# Mutations in a minibinder designed against lipoprotein LpqN

The target is lipoprotein LpqN from Micrococcales.

Target sequence: MTTYTYPGPDFPGPPSVELTAEDGWQPRHGLGPAMTMERSDDGGAKLEVVVTRLRDWETLDEAAMKIAGALEKLPGYRELVRDADPVSGFDGFRLEAQVRNPAGGGAFLQLIRYALVQQRAGVRDLVQLMGSCTAAQATLVAPEIRAMQDSVVLLAAD

Starting binder sequence: GRRGRDFYSLPLFHFLMVQFRMHAELGNEEVAEVVAELLAELAAEVRAAADDDPDDEDARELLRAVREGLDDVRDFLRRQR

This is the structural model for those sequences.
Amino acid sequence: MTTYTYPGPDFPGPPSVELTAEDGWQPRHGLGPAMTMERSDDGGAKLEVVVTRLRDWETLDEAAMKIAGALEKLPGYRELVRDADPVSGFDGFRLEAQVRNPAGGGAFLQLIRYALVQQRAGVRDLVQLMGSCTAAQATLVAPEIRAMQDSVVLLAAD
Amino acid sequence: GRRGRDFYSLPLFHFLMVQFRMHAELGNEEVAEVVAELLAELAAEVRAAADDDPDDEDARELLRAVREGLDDVRDFLRRQR
């Protein structure tokens, strides 16, 4: 008989995620994201953090390509940045794009980072950092979102 | 039995759910509807994978999650007036 634990060496817990936000950003709680930050002065600027435990066949590159492919189908898509860029020292990708509301409501900036966290027992967790703001507010707000993304510290579970 | 590895992805599902909620809350109805269509396409792909290999527990688990997500999407769209 063998005893197993969660969290434990054979079943690691999720990675810890730490970020730093400027004044004006508030935490919010939802059922899906691990973290949601909303800007209190704007009804649309957010940063959401999602952690997904990958299955054996899923890879960072494949996830990034599928997400980019989905974004490319959105109305008025215009890619601004797409490159490999580590997050907290982990392999990662960056995707920044603009999407438009065809009804004339304006454009939105999508600021996305992904990181692959290698865990014990061959477990891999994908962390998505999904930011958005309107194009109208982007001059002020996009740098704040990027600063939060740049501030992220990811730690594999013990 | 990994039919559908090219058609479904848990990270994509999570991404699409966040995208739907975000655009729906911002009143970007046409964008939110496109995202809902992408979620429905993902659900169909996962359903096909689960049907093709009944022993694929990963496909069945993902199908359950995607169905729950689509129910939430449909409930939200029903409230739009």

All structures and changes in binding described here are computed predictions, not measurements.

## 1. Leu26Asp

The starting design is the first reference. Its Leu26, in helix 1, lies against the target's Gly44 and Phe108. With Leu26Asp, predicted affinity is essentially unchanged, and the reference stands. The aspartate trades those contacts for a salt bridge to the target's Lys46, which may offset the lost nonpolar packing.

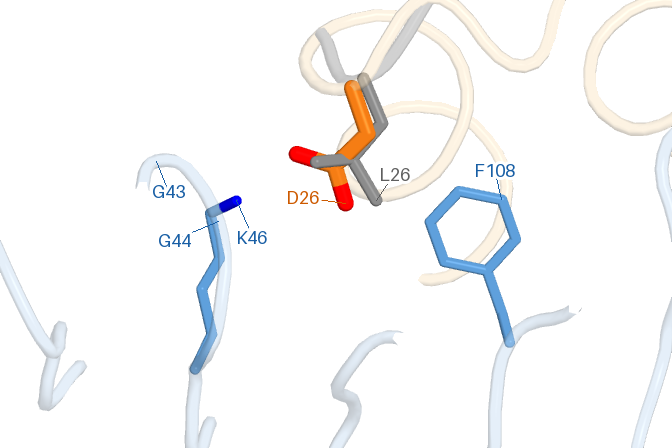
Leu26Asp near target Gly44, Lys46 and Phe108, with the old side chain in gray, the new one in orange and target residues in blue. These views use one predicted model apiece and draw its polar contacts as dashes; only those that persist from model to model count as bonds in the text.

## 2. Arg2Ala and Asn28Phe

The binder's Arg2, in the N-terminal loop, rests on target Trp57, while Asn28, in the loop after helix 1, touches target Phe108. The mutant comes out level in the prediction and is not retained. Ala2 has no lasting contact, whereas Phe28 spreads across the target's Pro75, Val99, Arg100, Asn101 and Phe108. Gain and loss may cancel, or neither may matter much.

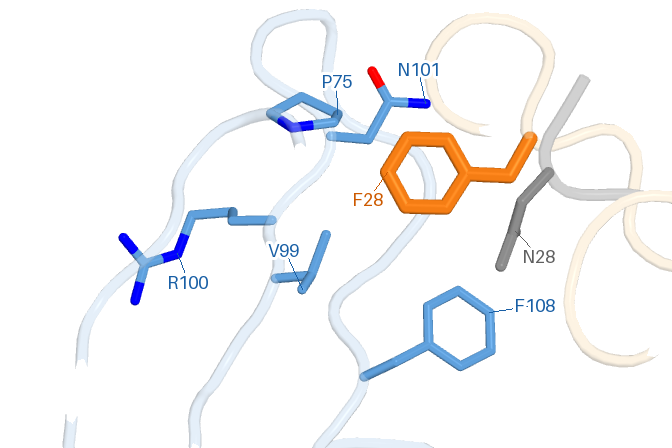
Asn28Phe with target Pro75, Val99, Arg100, Asn101 and Phe108.

## 3. Arg5Tyr and Val34Asp

The binder's loop residue Arg5 lies on target Trp57 and hydrogen-bonds to its backbone; Val34, in helix 2, meets target Leu74 and Pro75. This mutant is a poorer predicted binder and is set aside. Tyr5 only grazes target Lys66, Asp34 keeps just Pro75, and the binder's Val31 loses both Leu74 and Pro75. A charge on this nonpolar patch is a plausible cost, though the two mutations cannot be separated.

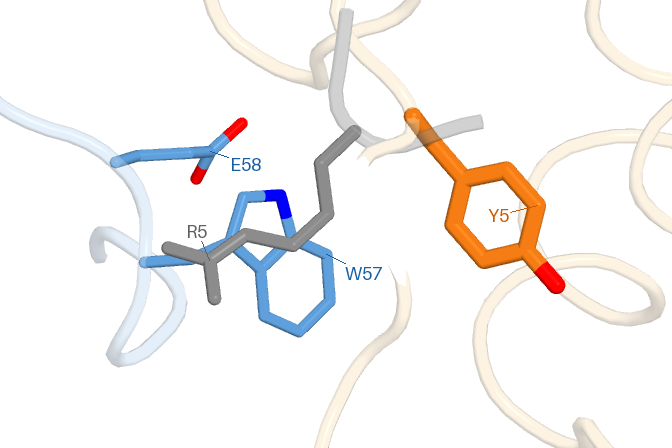
Arg5Tyr beside target Trp57 and Glu58.

## 4. Glu41Tyr

Glu41, in binder helix 2, makes only glancing contact with target Lys73. Predicted affinity decreases with Glu41Tyr, so the glutamate stays. The tyrosine finds no consistent partner on the target, and the contacts do not explain the decline.

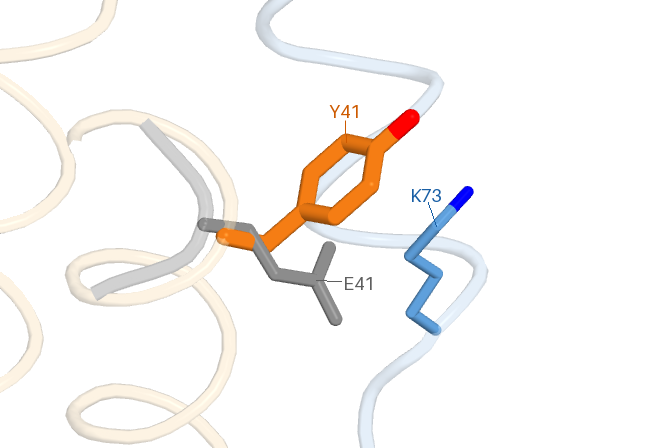
Glu41Tyr near target Lys73.

## 5. Phe15Val and Asp58Asn

Phe15, in binder helix 1, sits among the target's Ile67, Leu71, Ile112 and Met130. Asp58, in helix 3, touches target Arg55 and Trp57 and forms a backbone hydrogen bond with the former. By the model, the mutant is less likely to bind, and neither mutation is kept.

Val15 reaches the helical Ile67 and Leu71 but no longer the strand residues Ile112 and Met130. Asn58 retains only packing with Arg55, and the binder's His14 loses its hydrogen bond to target Thr52. An underfilled hydrophobic pocket is a likely cause, although removing a negative charge beside Arg55 could also contribute.

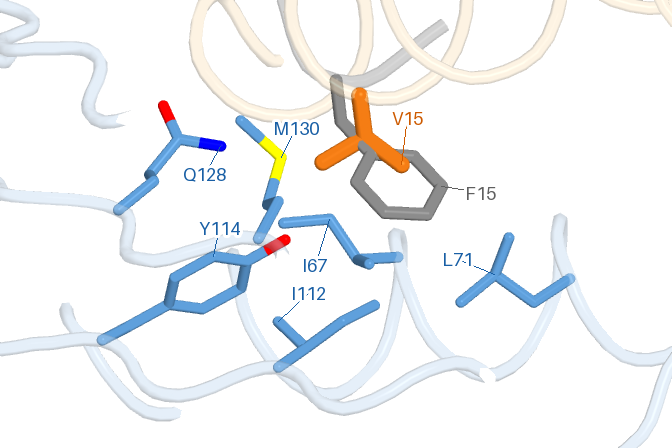
Phe15Val among target Ile67, Leu71, Ile112 and Met130.

## 6. Tyr8Leu and His14Trp

The binder's loop residue Tyr8 leans on target Trp57. His14, in helix 1, covers the target's strand residues Val50 and Thr52, hydrogen-bonding to the threonine. Predicted affinity holds about steady, leaving the reference in place. Leu8 still meets Trp57, while Trp14 gives up Thr52 and lies against Val50 and Gly32 of the target. The larger ring may compensate for the missing hydrogen bond.

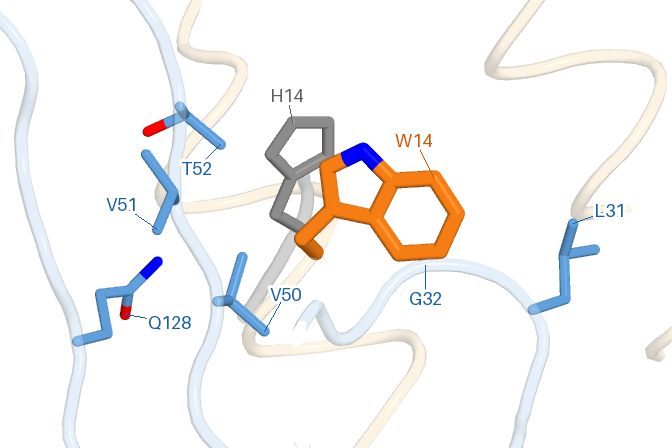
His14Trp with target Gly32, Val50 and Thr52.

## 7. Arg5Val and Pro11Phe

Binder Arg5 engages target Trp57. Pro11, early in helix 1, nestles against the target's Thr52, Leu54, Ala63 and Leu126, with a backbone hydrogen bond to Gln128. The mutant comes out neither ahead nor behind in the prediction and is not adopted.

Val5 merely brushes target Lys66. Phe11 keeps the proline's contacts and adds Glu58, Lys66 and Ile67, but the binder's Val-adjacent loop is disturbed: Tyr8 leaves target Trp57, and Leu10 loses its backbone bond to Glu58. The ring seems to be accommodated without clear benefit.

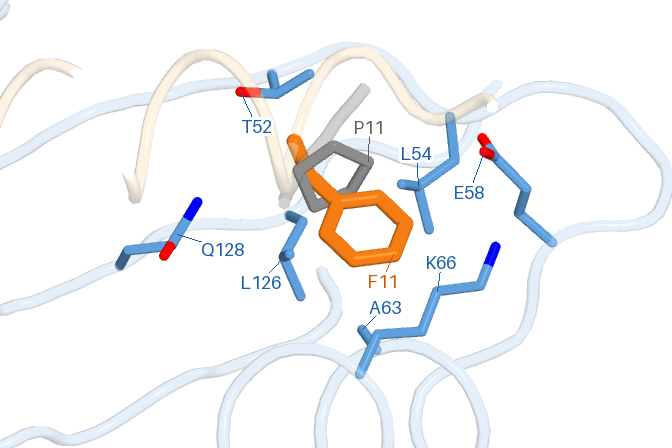
Pro11Phe among target Thr52, Leu54, Ala63, Lys66, Leu126 and Gln128.

## 8. Asn28Gln and Val31Met

Binder Asn28 touches target Phe108, and Val31, in helix 2, contacts target Leu74 and Pro75. The mutant is about as likely to bind, by the model, so the reference remains. Gln28 stays on Phe108. Met31 leaves Leu74, keeps Pro75 and extends to the target's Val99, Asn101 and Pro102, while the binder's Leu26 and Val34 lose Phe108 and Leu74, respectively. Packing appears to be redistributed rather than improved.

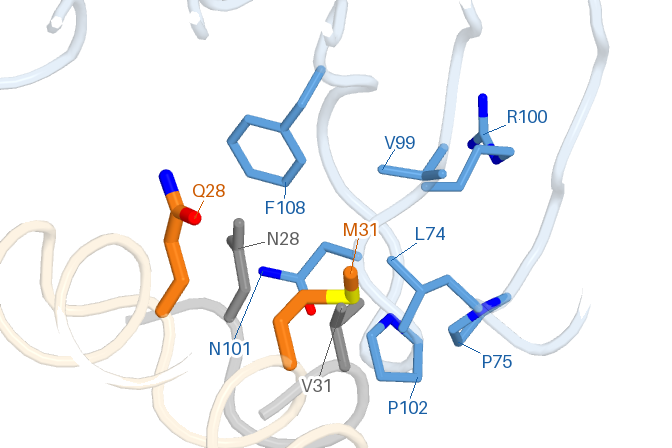
Val31Met and Asn28Gln with target Leu74, Pro75, Val99, Pro102 and Phe108.

## 9. Asn28Ser

Here the binder's Asn28, next to target Phe108, is mutated alone. Predicted affinity shows no clear change, and the serine is not carried forward. It contacts target Pro102 instead. Together with the phenylalanine and glutamine mutants, this suggests a permissive loop position.

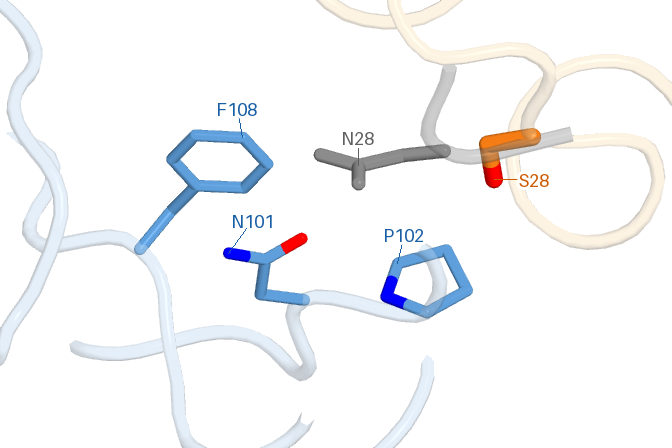
Asn28Ser near target Asn101, Pro102 and Phe108.

## 10. Glu41Leu

Binder Glu41, on the fringe of target Lys73, now becomes leucine. The result is an equivalent predicted binder, and the reference is unchanged. Like tyrosine, leucine makes no persistent target contact. The negative charge thus seems dispensable, and its loss alone is unlikely to account for the Glu41Tyr result.

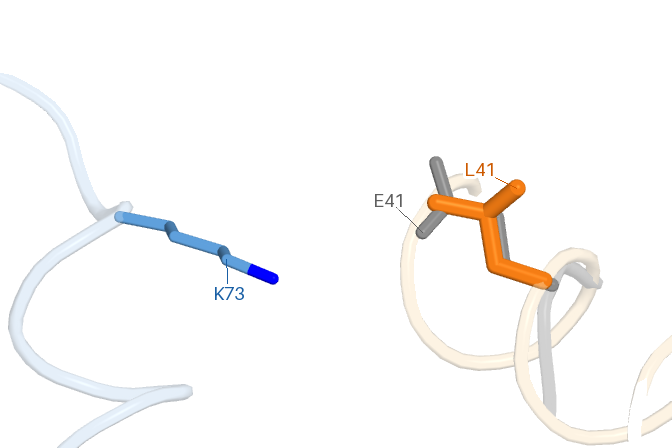
Glu41Leu near target Lys73.

## 11. Tyr8Phe and Leu12Pro

Binder Tyr8 rests on target Trp57, and Leu12, in helix 1, lies along the target's helical Lys66 and Ile67. This mutant comes out far behind in the prediction and is discarded.

Phe8 only skims the target's Trp57, Glu58 and Lys66, and Pro12 loses Ile67. The binder also loses Pro11's backbone bond to target Gln128 and, further along helix 1, the contacts of Val18 with Glu48 and Leu26 with Gly44. Proline lacks an amide hydrogen and restricts the backbone, so a second one in succession may shift the helix. It is the likelier cause, since the mutant containing Leu8 was tolerated, but it is not tested alone.

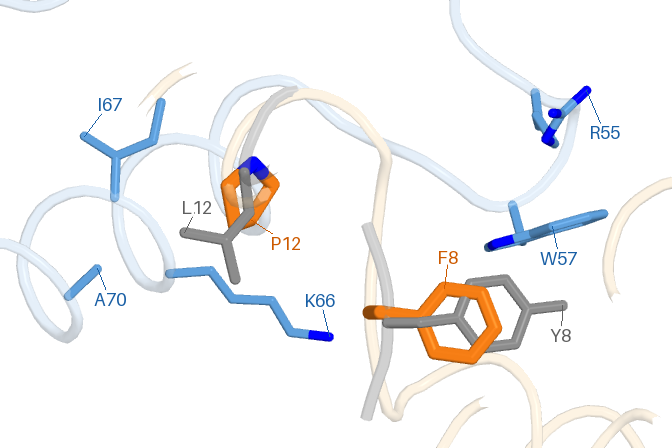
Leu12Pro and Tyr8Phe with target Trp57, Lys66 and Ile67.

## 12. Leu38Phe

Leu38, in binder helix 2, fits against Ala70 and Lys73 on the target's helix. With phenylalanine here the binder is less likely to bind, by the model, and leucine is kept. Phe38 touches the same residues, but the binder's Val34 loses target Leu74. The rigid ring may hold the two helices in a less favorable arrangement.

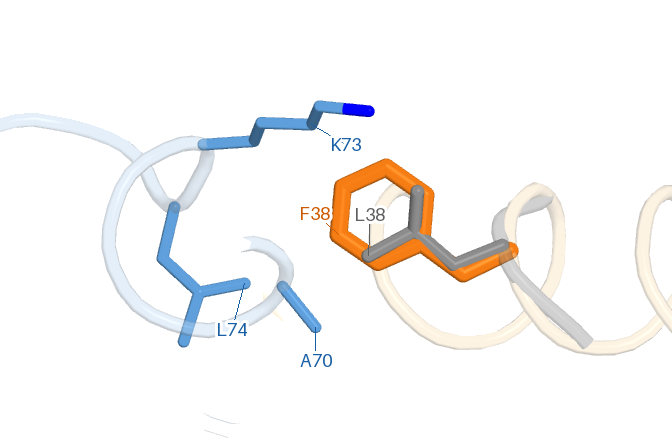
Leu38Phe against target Ala70, Lys73 and Leu74.

## 13. Leu38Val and Glu41Gly

Both positions are in binder helix 2, where Leu38 meets target Ala70 and Lys73 and Glu41 just reaches Lys73. Predicted affinity decreases, and the pair is dropped. Val38 loses Ala70, Gly41 has no stable contact, and the binder's Val31 comes away from target Leu74 and Pro75. Leucine may be the best-sized residue tried at 38, but valine and glycine both favor helices less than the residues they replace, so either could be responsible.

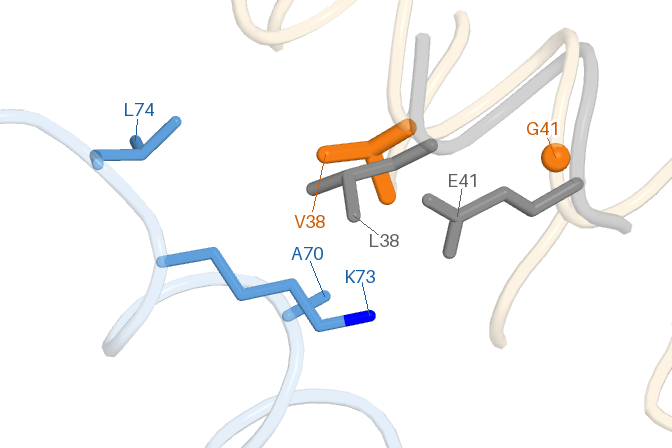
Leu38Val and Glu41Gly near target Ala70, Lys73 and Leu74.

## 14. Arg5Pro and Leu10Val

Binder Arg5 contacts the side chain and backbone of target Trp57. Leu10, at the start of helix 1, touches target Thr52 and forms a backbone hydrogen bond with Glu58. The mutant comes out ahead in the prediction and becomes the reference, with both mutations carried forward.

Val10 keeps the leucine's interactions and adds packing with the target's Arg55 and Glu58. Backbone bonds to target Lys66 now come from Pro5 and Phe7 rather than Asp6, Phe7 meets Trp57, and the binder's Asp6 no longer sits near the like-charged target Glu62. A better-seated N-terminal loop may explain the gain, which cannot be assigned to either mutation alone.

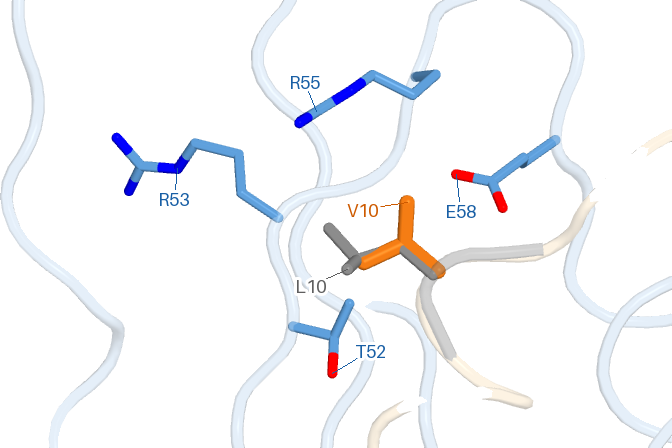
Leu10Val with target Thr52, Arg53, Arg55 and Glu58.

## 15. Leu26Gln

In the new reference, binder Leu26 still lies against target Gly44 and Phe108. Leu26Gln leaves predicted affinity much as it was and is not retained. The glutamine keeps Phe108 and hydrogen-bonds to the backbone of Gly44. As with aspartate, a polar interaction seems able to stand in for leucine's packing.

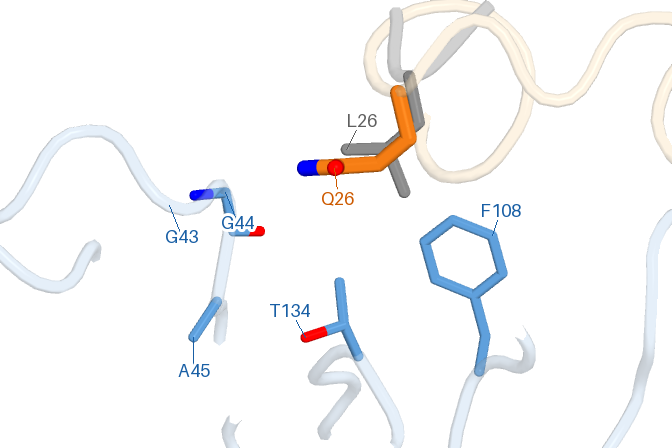
Leu26Gln near target Gly43, Gly44 and Phe108.

## 16. Pro11Ala

Binder Pro11 contacts the target's Thr52, Leu54, Ala63 and Leu126, and its backbone bonds to Gln128. The alanine mutant is a better predicted binder and replaces the reference.

Ala11 keeps only the Gln128 bond. Nearby, the binder's Tyr8 and Ser9 gain hydrogen bonds to target Arg55 and Glu58, respectively, although Pro5 and Ser9 lose Lys66. Since the bulky phenylalanine brought no gain when paired with Arg5Val, filling this site appears unimportant. A small, helix-favoring residue may instead let the adjoining loop settle.

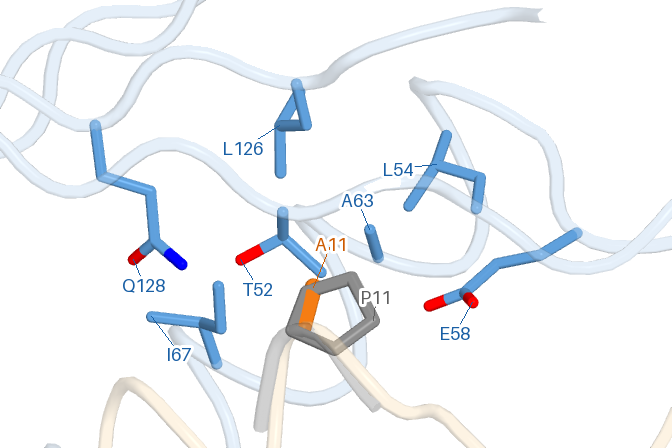
Pro11Ala among target Thr52, Leu54, Ala63, Leu126 and Gln128.

## The final design and the preferences of the target

The best design carries Arg5Pro, Leu10Val and Pro11Ala. It is a far better predicted binder than the starting design, and its interface is modelled with confidence.

Final binder sequence: GRRGPDFYSVALFHFLMVQFRMHAELGNEEVAEVVAELLAELAAEVRAAADDDPDDEDARELLRAVREGLDDVRDFLRRQR

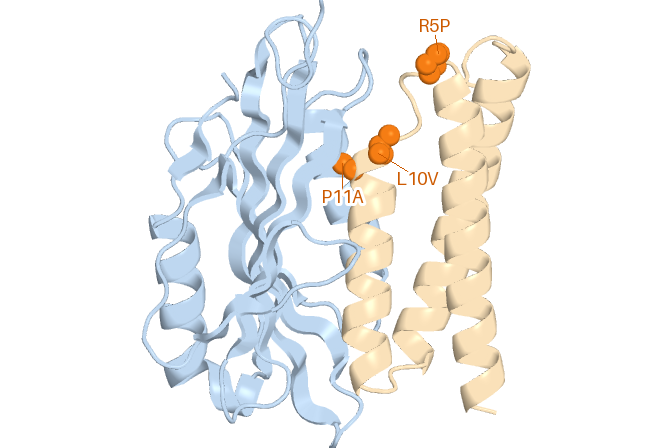
The final complex, with the target in pale blue, the binder in pale orange and side chains that differ from the start as orange spheres.

The predictions favor an interface built on binder helix 1, with a large hydrophobic residue at 15 spanning the target's Ile67, Leu71, Ile112 and Met130. Around it, the binder's His14 and Gln19 hydrogen-bond to target Thr52 and Gln110, and Glu25 pairs with target Lys46, although only His14 among these is varied, and it appears replaceable.

At the start of that helix, the predictions favor alanine at 11, whose backbone bonds to target Gln128, and valine at 10 together with proline at 5. This arrangement lets binder residues 7 to 10 hydrogen-bond to the target's Arg55, Trp57, Glu58 and Lys66. In helix 2, they favor moderate aliphatic side chains: valines at 31 and 34 by target Pro75 and Leu74, and leucine at 38 against Ala70 and Lys73.

Binder positions 26 and 28 tolerate varied chemistry, and extra bulk at the interface brings no predicted gain by itself. The predictions argue against aromatic residues at 38 and 41 and, with less certainty because they come from paired mutations, against proline at 12, a small residue at 15, a charge at 34, and valine at 38 with glycine at 41.